Mutating a minibinder against a YdhG-like protein

The target is the YdhG-like domain-containing protein from Exiguobacterium.

Target sequence: MSDPPKTGPTEQSVDAFIAQVEPPQRQADGITLRQFFEDVTGYEAVLWGSSLIGYGAYHYRYASGREGDSFYVGFSPRKTNLVLYLALGEDDISERLLTTLGTYRRGKSCIYVKKLTDIDLDVLRAMIEHSIHTLKTIYPS

Starting binder: QESVLRELEKELDGAEDGDFFDVFGQYFHPGNQLYVESKASDILKEGKKTGNFEEAKKEIYKIAAEVLKDQQNPMERIAKLNQ

Structure prediction before any mutation:
């Protein structure tokens, strides 16, 4: 038995991970989201840590000297919610997208969605595209 | 209104062993979440060996608070110019 890398991407199969997700409705949404994010971003899904499905990668460094790797956008299918990780700012585009997304609950740094049918996937596509644009502006490769 | 740091402290103080990761998922950007989860896992392993769960919680909060302070400050753009 091997542990995943502590702070980065793994070689674990995303499909195998999603196959273990419960309940069945969360699993089905995970399958749909995995492909949806790949289609929108052009990146392949990668499992980061034990449960984060991420797309793309960048390196960050804080003024404190702490640095590491992260992904541009992604999601995590959890027991009670899908958790969306998007880099949305306080700009007008982000605000408009959030008001049109549908039914969700906002965490401090994430978006919680009960079911994919609660949200508009065209709006989610725009949110993903905006998030990647924002992060590539901050972290040009 | 309470600061995000006070909210984080309250949620971690109320969390049981193993429930910290749901709290981390709410508060941290993905890279920071992974970092804090890794450190918390190490601290919990050590706490289980010593039996000192309350000390483990204090150490976890200290790290989580440092990471949150990083996140709340402007992120430095890191150019890998010489790689």

All structures and binding outcomes here are computed predictions, and none has been measured.

1. Owing to the binder mutations Glu7Met, Tyr27Asp and Ser38Met, the complex is predicted to weaken. Met7 cannot keep the salt bridge to target Lys108. Tyr27 lies against that same lysine and makes a backbone hydrogen bond to target Ser109, whereas Asp27 only grazes both. Met38 reaches target Thr7 in a shifted pose, but this apparently does not repay the loss of charge pairing and aromatic cover. The starting design remains the incumbent.

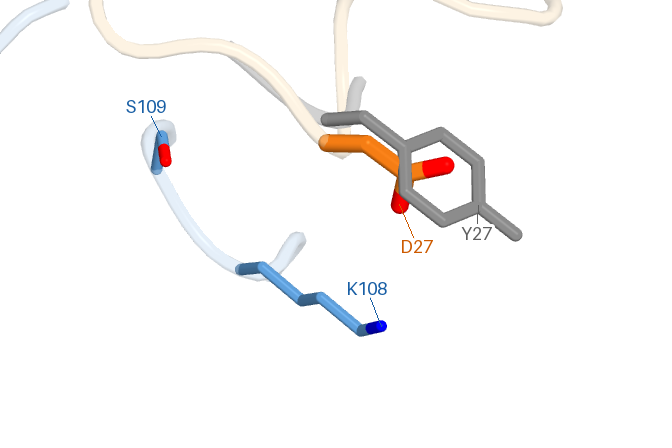
Tyr27Asp beside target Lys108 and Ser109, with the old side chain gray, the new one orange and target residues blue. Here and below, any dashes link polar atoms that lie close in one sampled model; the text counts only contacts that most of the models share.

2. Carrying Phe28Tyr, Leu34Gly and Val67Ala, the binder is predicted to hold the target far more weakly than the incumbent does. It cannot be placed reliably, so its new contacts are unknown. Phe28 is marginal in the incumbent, but Leu34 rests on target Thr7, Trp48 and Leu52, and Val67 on target Arg66. Trimming both removes nonpolar surface, and glycine may also loosen helix 3.

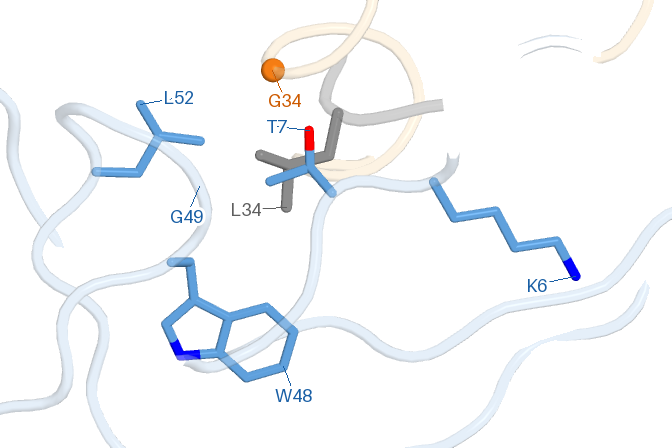
Leu34Gly near target Thr7, Trp48 and Leu52.

3. The Phe28Ile, Asn32Thr, Glu76Met variant is dropped, with much poorer predicted binding. Thr32 hydrogen-bonds to target Tyr60 and Tyr62 but lacks the bond from Asn32 to target Arg66. Ile28 gains a backbone bond to target Ser109, while Met76 leaves target Ala63. The binder shifts, and its Glu7 and Gln26 lose bonds to target Lys108, which may outweigh the gains.

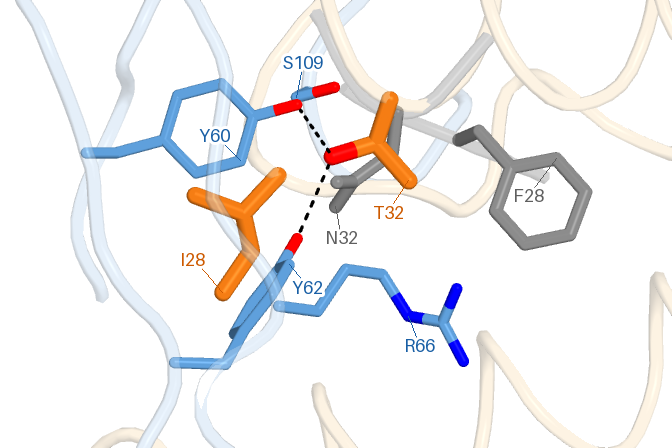
Asn32Thr and Phe28Ile with target Tyr60, Tyr62, Arg66 and Ser109.

4. With Pro30Leu, Ser38Leu and Arg77Leu, the modelled complex weakens. Pro30, at the start of helix 3, sits against target Phe71 and Tyr85; Leu30 keeps only the tyrosine, adding a backbone bond to target Ser109. Leu38 meets target Thr7, and position 77 trades target Tyr139 for Ile138. The pose moves and the salt bridge to target Lys108 breaks, suggesting that proline's compact ring helps seat the binder.

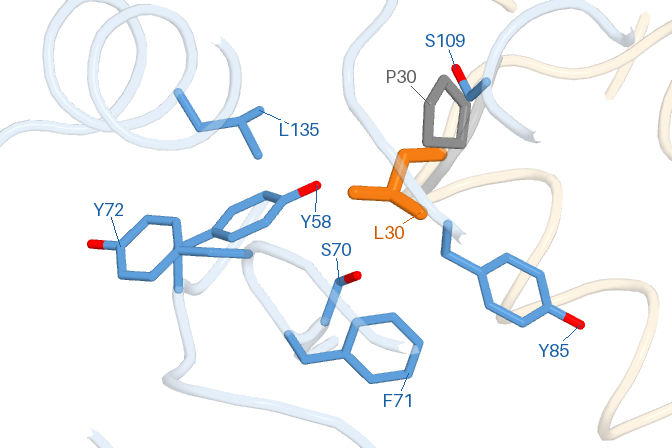
Pro30Leu near target Phe71, Tyr85 and Ser109, with the old binder laid onto the new pose.

5. Carrying Asn32Gly and Asp42Asn, the binder forms a weaker predicted interaction than the incumbent. Position 42 makes no lasting target contact in either form, so position 32 is the likelier cause. Glycine has no side chain to hydrogen-bond with target Tyr62 and Arg66, and merely brushes target Tyr60. In the shifted pose binder Glu66 pairs with target Arg66, evidently without making up the difference.

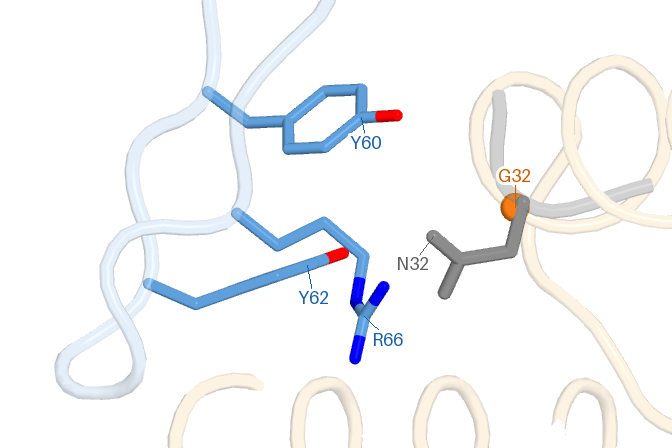
Asn32Gly with target Tyr60, Tyr62 and Arg66.

6. The Gln33Phe, Leu34Ala variant is set aside, as it is expected to bind less well. Phe33 lies against target Leu52 and Tyr85 but cannot reproduce glutamine's hydrogen bond to that tyrosine. Ala34 still touches target Trp48 but is too short for target Thr7 and Leu52. The binder also slides and loses bonds to target Lys108 and Ser109, and either mutation could be responsible.

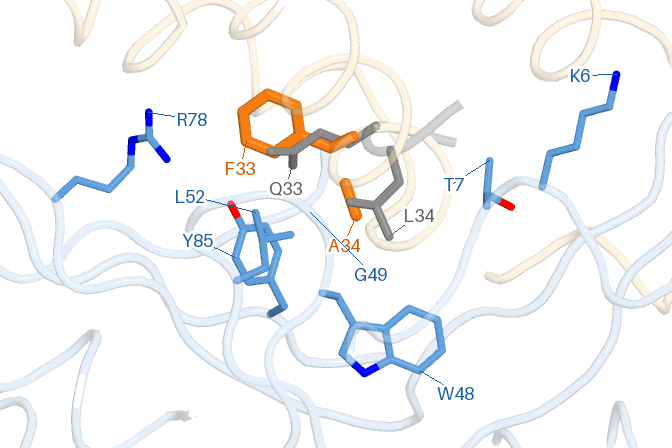
Leu34Ala and Gln33Phe with target Thr7, Trp48, Leu52 and Tyr85.

7. Owing to Gly31Phe and Ile78Met, the predicted complex weakens sharply. Position 78 has no stable target contact before or after. Gly31 makes a backbone hydrogen bond to target Ser70; Phe31 replaces it with side-chain packing against target Tyr60, Tyr62 and Ser70. The pose shifts, and binder Gln26 stops resting on target Gly107 and Lys108. The ring probably obstructs the close approach that glycine allows.

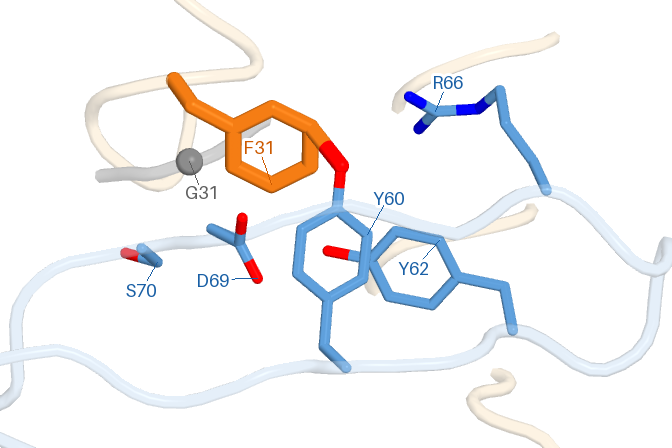
Gly31Phe among target Tyr60, Tyr62 and Ser70.

8. Carrying Tyr27Thr and Asp70Ser, the binder is predicted to interact far more weakly, and no dependable arrangement emerges. In the incumbent, Asp70 on helix 4 touches target Tyr62, hydrogen-bonds to target Ser64 and forms a salt bridge with target Arg66. Serine lacks that charge, and threonine offers target Lys108 much less surface than Tyr27, so two separate anchors are plausibly compromised together.

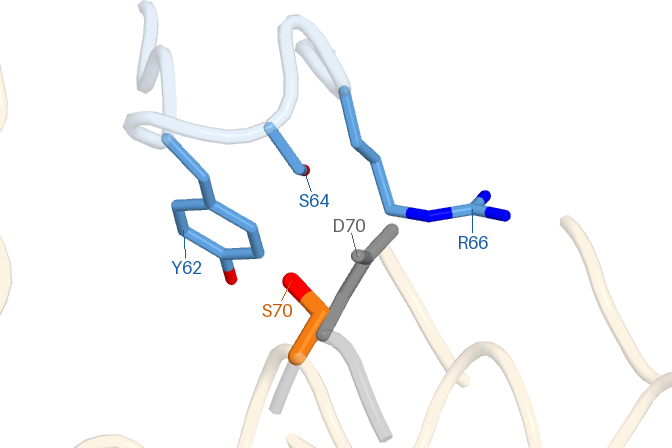
Asp70Ser with target Tyr62, Ser64 and Arg66.

9. The Pro30Asn, Asp70Tyr variant is discarded for much worse predicted binding. Asn30 hydrogen-bonds to target Ser109 but abandons the target's Phe71 and Tyr85 rings. Tyr70 only skims target Ser64 and forfeits the salt bridge to target Arg66, while the displaced binder also loses the one to target Lys108. Neither small nor large neutral residues seem to substitute for the acid at position 70.

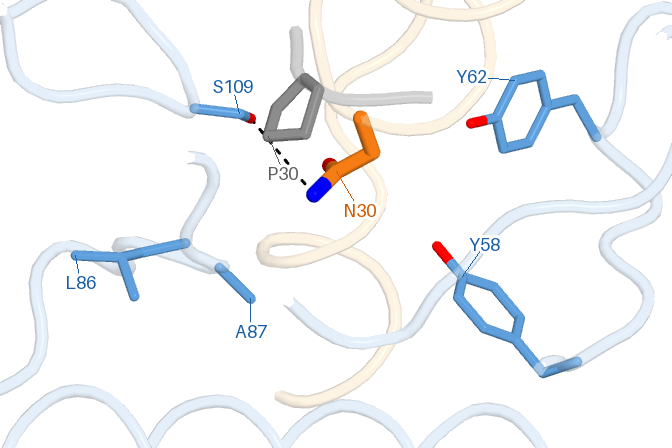
Pro30Asn near target Tyr58, Tyr62 and Ser109, with the old binder laid onto the new pose.

10. With Gly25Lys, Ser38Tyr and Gln71Val, the computed complex becomes much weaker. Gly25, on helix 2, has only faint contacts; Lys25 brings a positive charge close to target Arg78, where repulsion is likely. Val71 cannot make glutamine's hydrogen bond to target Ser109. Tyr38 finds target Pro5, but the pose moves and binder Val67 loses target Arg66.

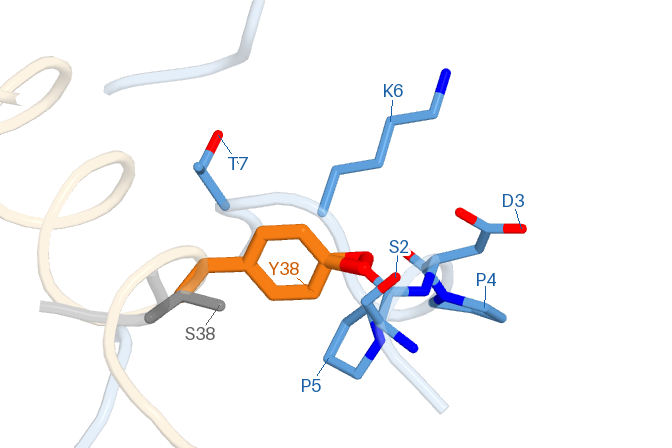
Ser38Tyr beside target Pro4, Pro5, Lys6 and Thr7.

11. Carrying Gln26Arg, Leu34Ala and Asp42Gly, the binder has a far weaker predicted interaction and no trustworthy placement. The incumbent's Gln26 lies along target Gly107 and Lys108 and pairs backbone to backbone with target Lys108 and Ser109. Arginine would put a like charge beside that lysine. Ala34 again shrinks a nonpolar contact, and Gly42, though not a contact position, could destabilize helix 3.

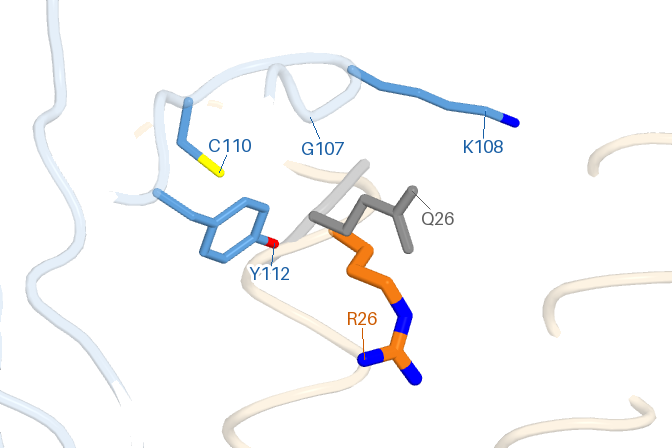
Gln26Arg with target Gly107, Lys108 and Tyr112.

12. The Gln26Thr, Val67Tyr, Lys80Met variant is dropped, with poorer predicted binding. Thr26 preserves the backbone pairing and adds hydrogen bonds to target Tyr112, though it no longer leans on target Lys108. Tyr67 contacts target Arg66 as valine does, but binder Tyr35 loses that arginine, perhaps through crowding. Position 80 stays clear of the target. These contacts do not clearly explain the decline.

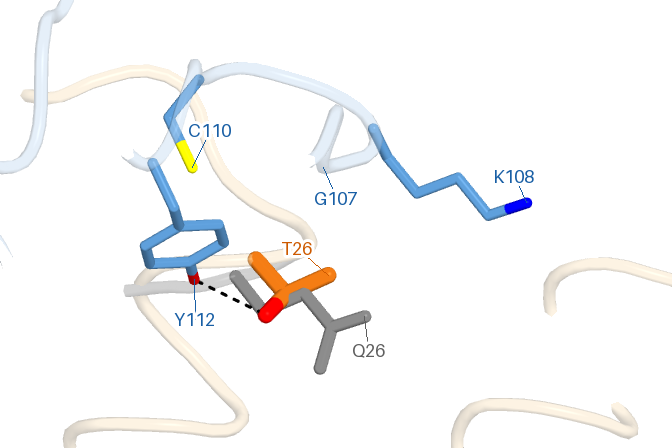
Gln26Thr with target Gly107, Lys108 and Tyr112.

13. Owing to Gly25Thr and Gln26Asp, the complex is predicted to strengthen. Where glycine offers almost nothing, Thr25 hydrogen-bonds to target Arg78 and nestles against target Val83, a suitable pair of partners for its hydroxyl and methyl groups. Asp26 retains the backbone pairing with target Lys108 and Ser109, and both touches and hydrogen-bonds to target Tyr112. Its negative charge probably suits this basic neighbourhood. The mutations share the credit, and the variant becomes the incumbent.

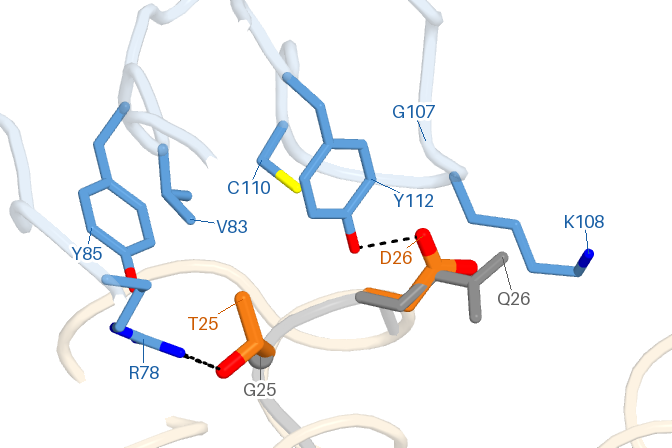
Gln26Asp and Gly25Thr with target Arg78, Val83, Lys108 and Tyr112.

14. Carrying Leu34Phe and Ser38Met, the binder is expected to bind more weakly than the new incumbent. Phe34 keeps target Thr7, Trp48 and Leu52 and adds target Phe71, while Met38 settles against target Pro5 and Thr7, which serine hardly reaches. The added packing does not account for the loss, though the larger side chains may fit with some strain.

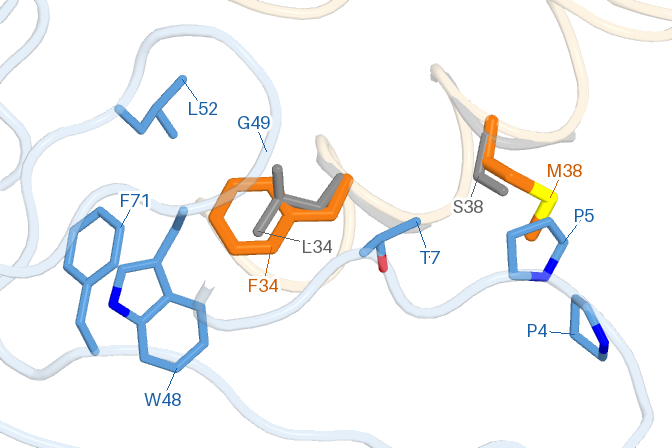
Leu34Phe and Ser38Met with target Pro5, Thr7, Trp48, Leu52 and Phe71.

15. The Ser41Lys, Asn73Ala variant brings no real gain or loss in predicted binding. Neither position holds a persistent target contact before or after. As the pose shifts, binder Pro74 meets target Tyr62 and binder Ile78 meets target Thr134 and Ile138, while binder Gln71 loses its bond to target Ser109. These changes may cancel, and the incumbent stays.

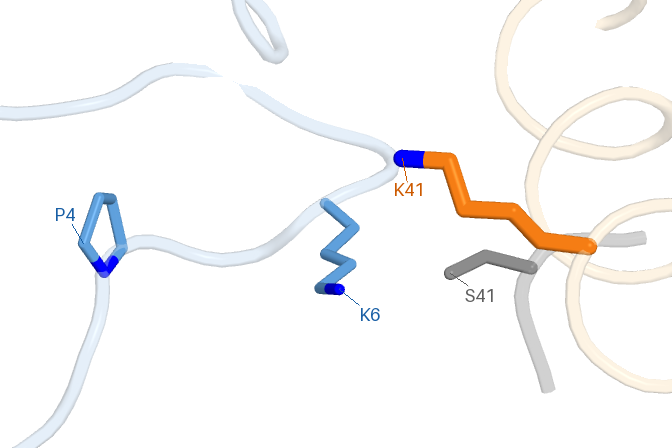
Ser41Lys near target Pro4 and Lys6.

16. With Asn32Phe and Ser38Arg, the modelled complex weakens. Phe32 rests against target Tyr60, Tyr62 and Arg66, but gives up asparagine's hydrogen bonds to the latter two. Arg38 reaches target Thr7, and binder Gln33 loses target Leu52. Although binder Tyr35 now hydrogen-bonds to target Arg66, the result suggests that position 32 needs polar bonding as well as packing.

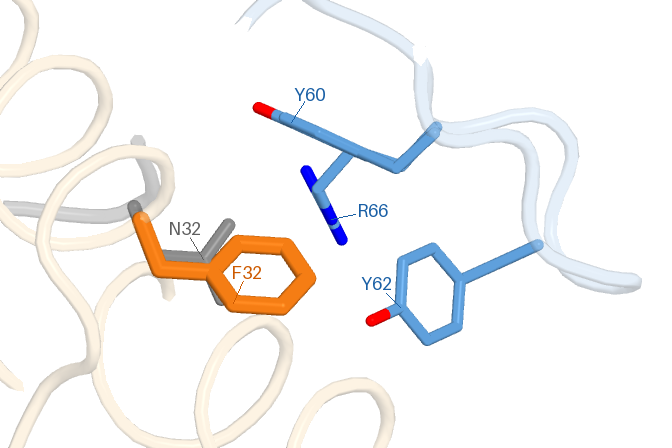
Asn32Phe with target Tyr60, Tyr62 and Arg66.

17. Carrying Tyr27Trp, Pro30Ser and Gln71Asp, the binder shows a far weaker predicted interaction, with no reliable bound geometry. Serine lacks the ring that Pro30 sets against target Phe71 and Tyr85. Tryptophan may be too bulky beside target Lys108, and aspartate too short for the bond from Gln71 to target Ser109. Their separate effects cannot be resolved.

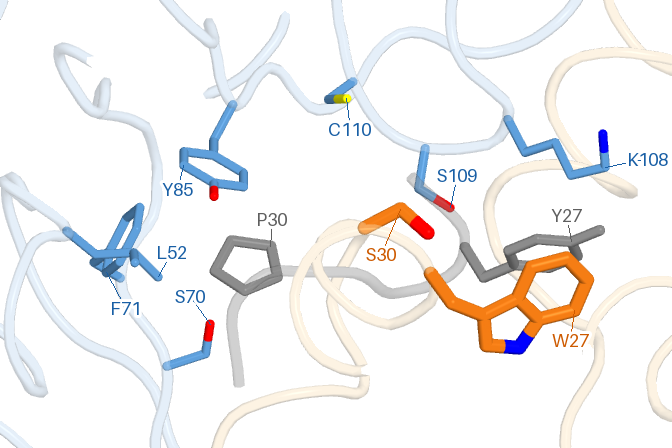
Pro30Ser and Tyr27Trp near target Phe71, Tyr85 and Lys108, with the variant laid onto the earlier design's pose.

18. The Asn32Asp, Asp70Glu, Pro74His variant is a keeper, predicted to bind better. Asp32 keeps asparagine's size, hydrogen-bonds to target Tyr60 and Tyr62, and forms a salt bridge with target Arg66. Glu70 retains its predecessor's bonds and adds packing against target Ser64 and Arg66. His74 touches target Tyr62 and hydrogen-bonds to target Tyr139, where proline has no steady partner. Binder Asp26 also gains a salt bridge to target Lys108, although binder Gln71 releases target Ser109. Flanking target Arg66 with acids plausibly helps, but no mutation is isolated. All three enter the incumbent.

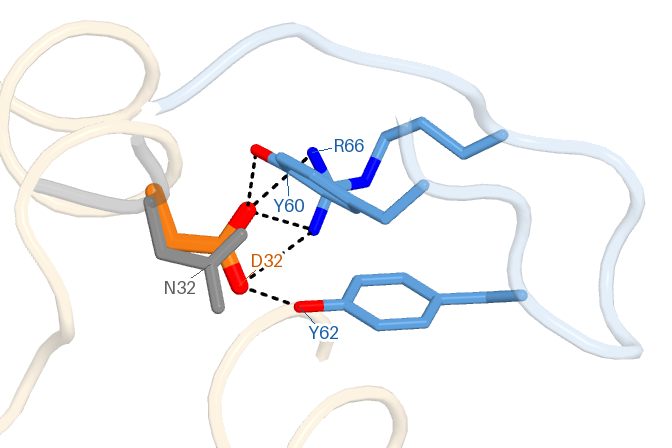
Asn32Asp with target Tyr60, Tyr62 and Arg66.

19. With Phe21Gln and Lys39Tyr, predicted binding stays about as before. Gln21 lies against target Arg78 just as phenylalanine does, so an aromatic ring seems dispensable there, and position 39 remains out of steady contact. Binder Asp26 loses its salt bridge to target Lys108 and its packing against target Tyr112 at no evident cost. The incumbent stays.

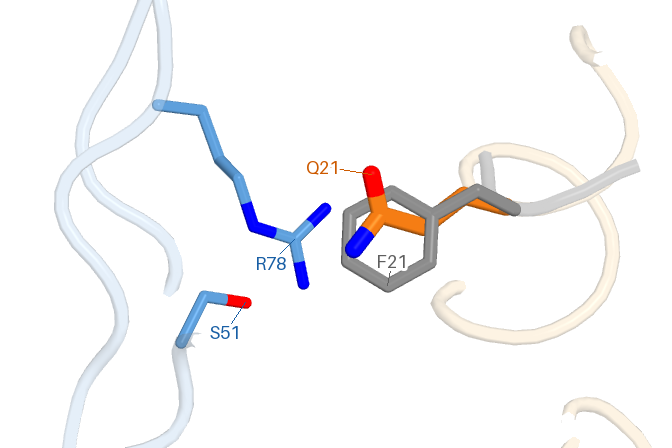
Phe21Gln with target Ser51 and Arg78.

The best design is variant 18, which carries Gly25Thr, Gln26Asp, Asn32Asp, Asp70Glu and Pro74His. It has a confidently modelled interface and is predicted to bind far better than the starting design.

Final binder: QESVLRELEKELDGAEDGDFFDVFTDYFHPGDQLYVESKASDILKEGKKTGNFEEAKKEIYKIAAEVLKEQQNHMERIAKLNQ

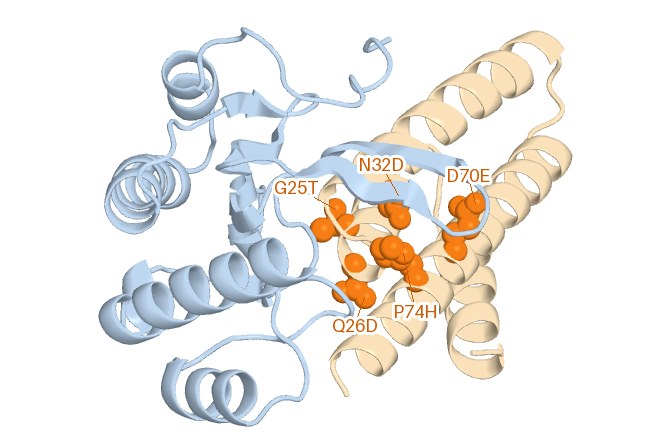
The whole final complex, with the target pale blue, the binder pale orange and side chains that differ from the start as orange spheres.

The predictions favor a binder that meets the target's basic residues with acids and small polar groups. Around target Arg66, Tyr60 and Tyr62, that means binder Asp32 and Glu70, with His74 reaching target Tyr139. Around target Arg78, Lys108, Ser109 and Tyr112, it means binder Thr25, Asp26 with its backbone pairing, Glu7 for a salt bridge and Tyr27 for aromatic cover. Between these regions, they favor keeping compact Pro30 against target Phe71 and Tyr85, Gly31 close to target Ser70, Gln33 hydrogen-bonded to target Tyr85, and medium-sized, nonpolar Leu34 on target Trp48 and Leu52.

They disfavor positive charge at binder positions 25 and 26, removing the acid at 70, bulk at 31, larger residues at 38, and replacing Tyr27, Pro30 or Leu34. Because the mutations come in combinations, each of these preferences is an inference. Extra packing alone is a poor guide, and the predicted gains come when new polar bonds are added while the existing anchors stay in place.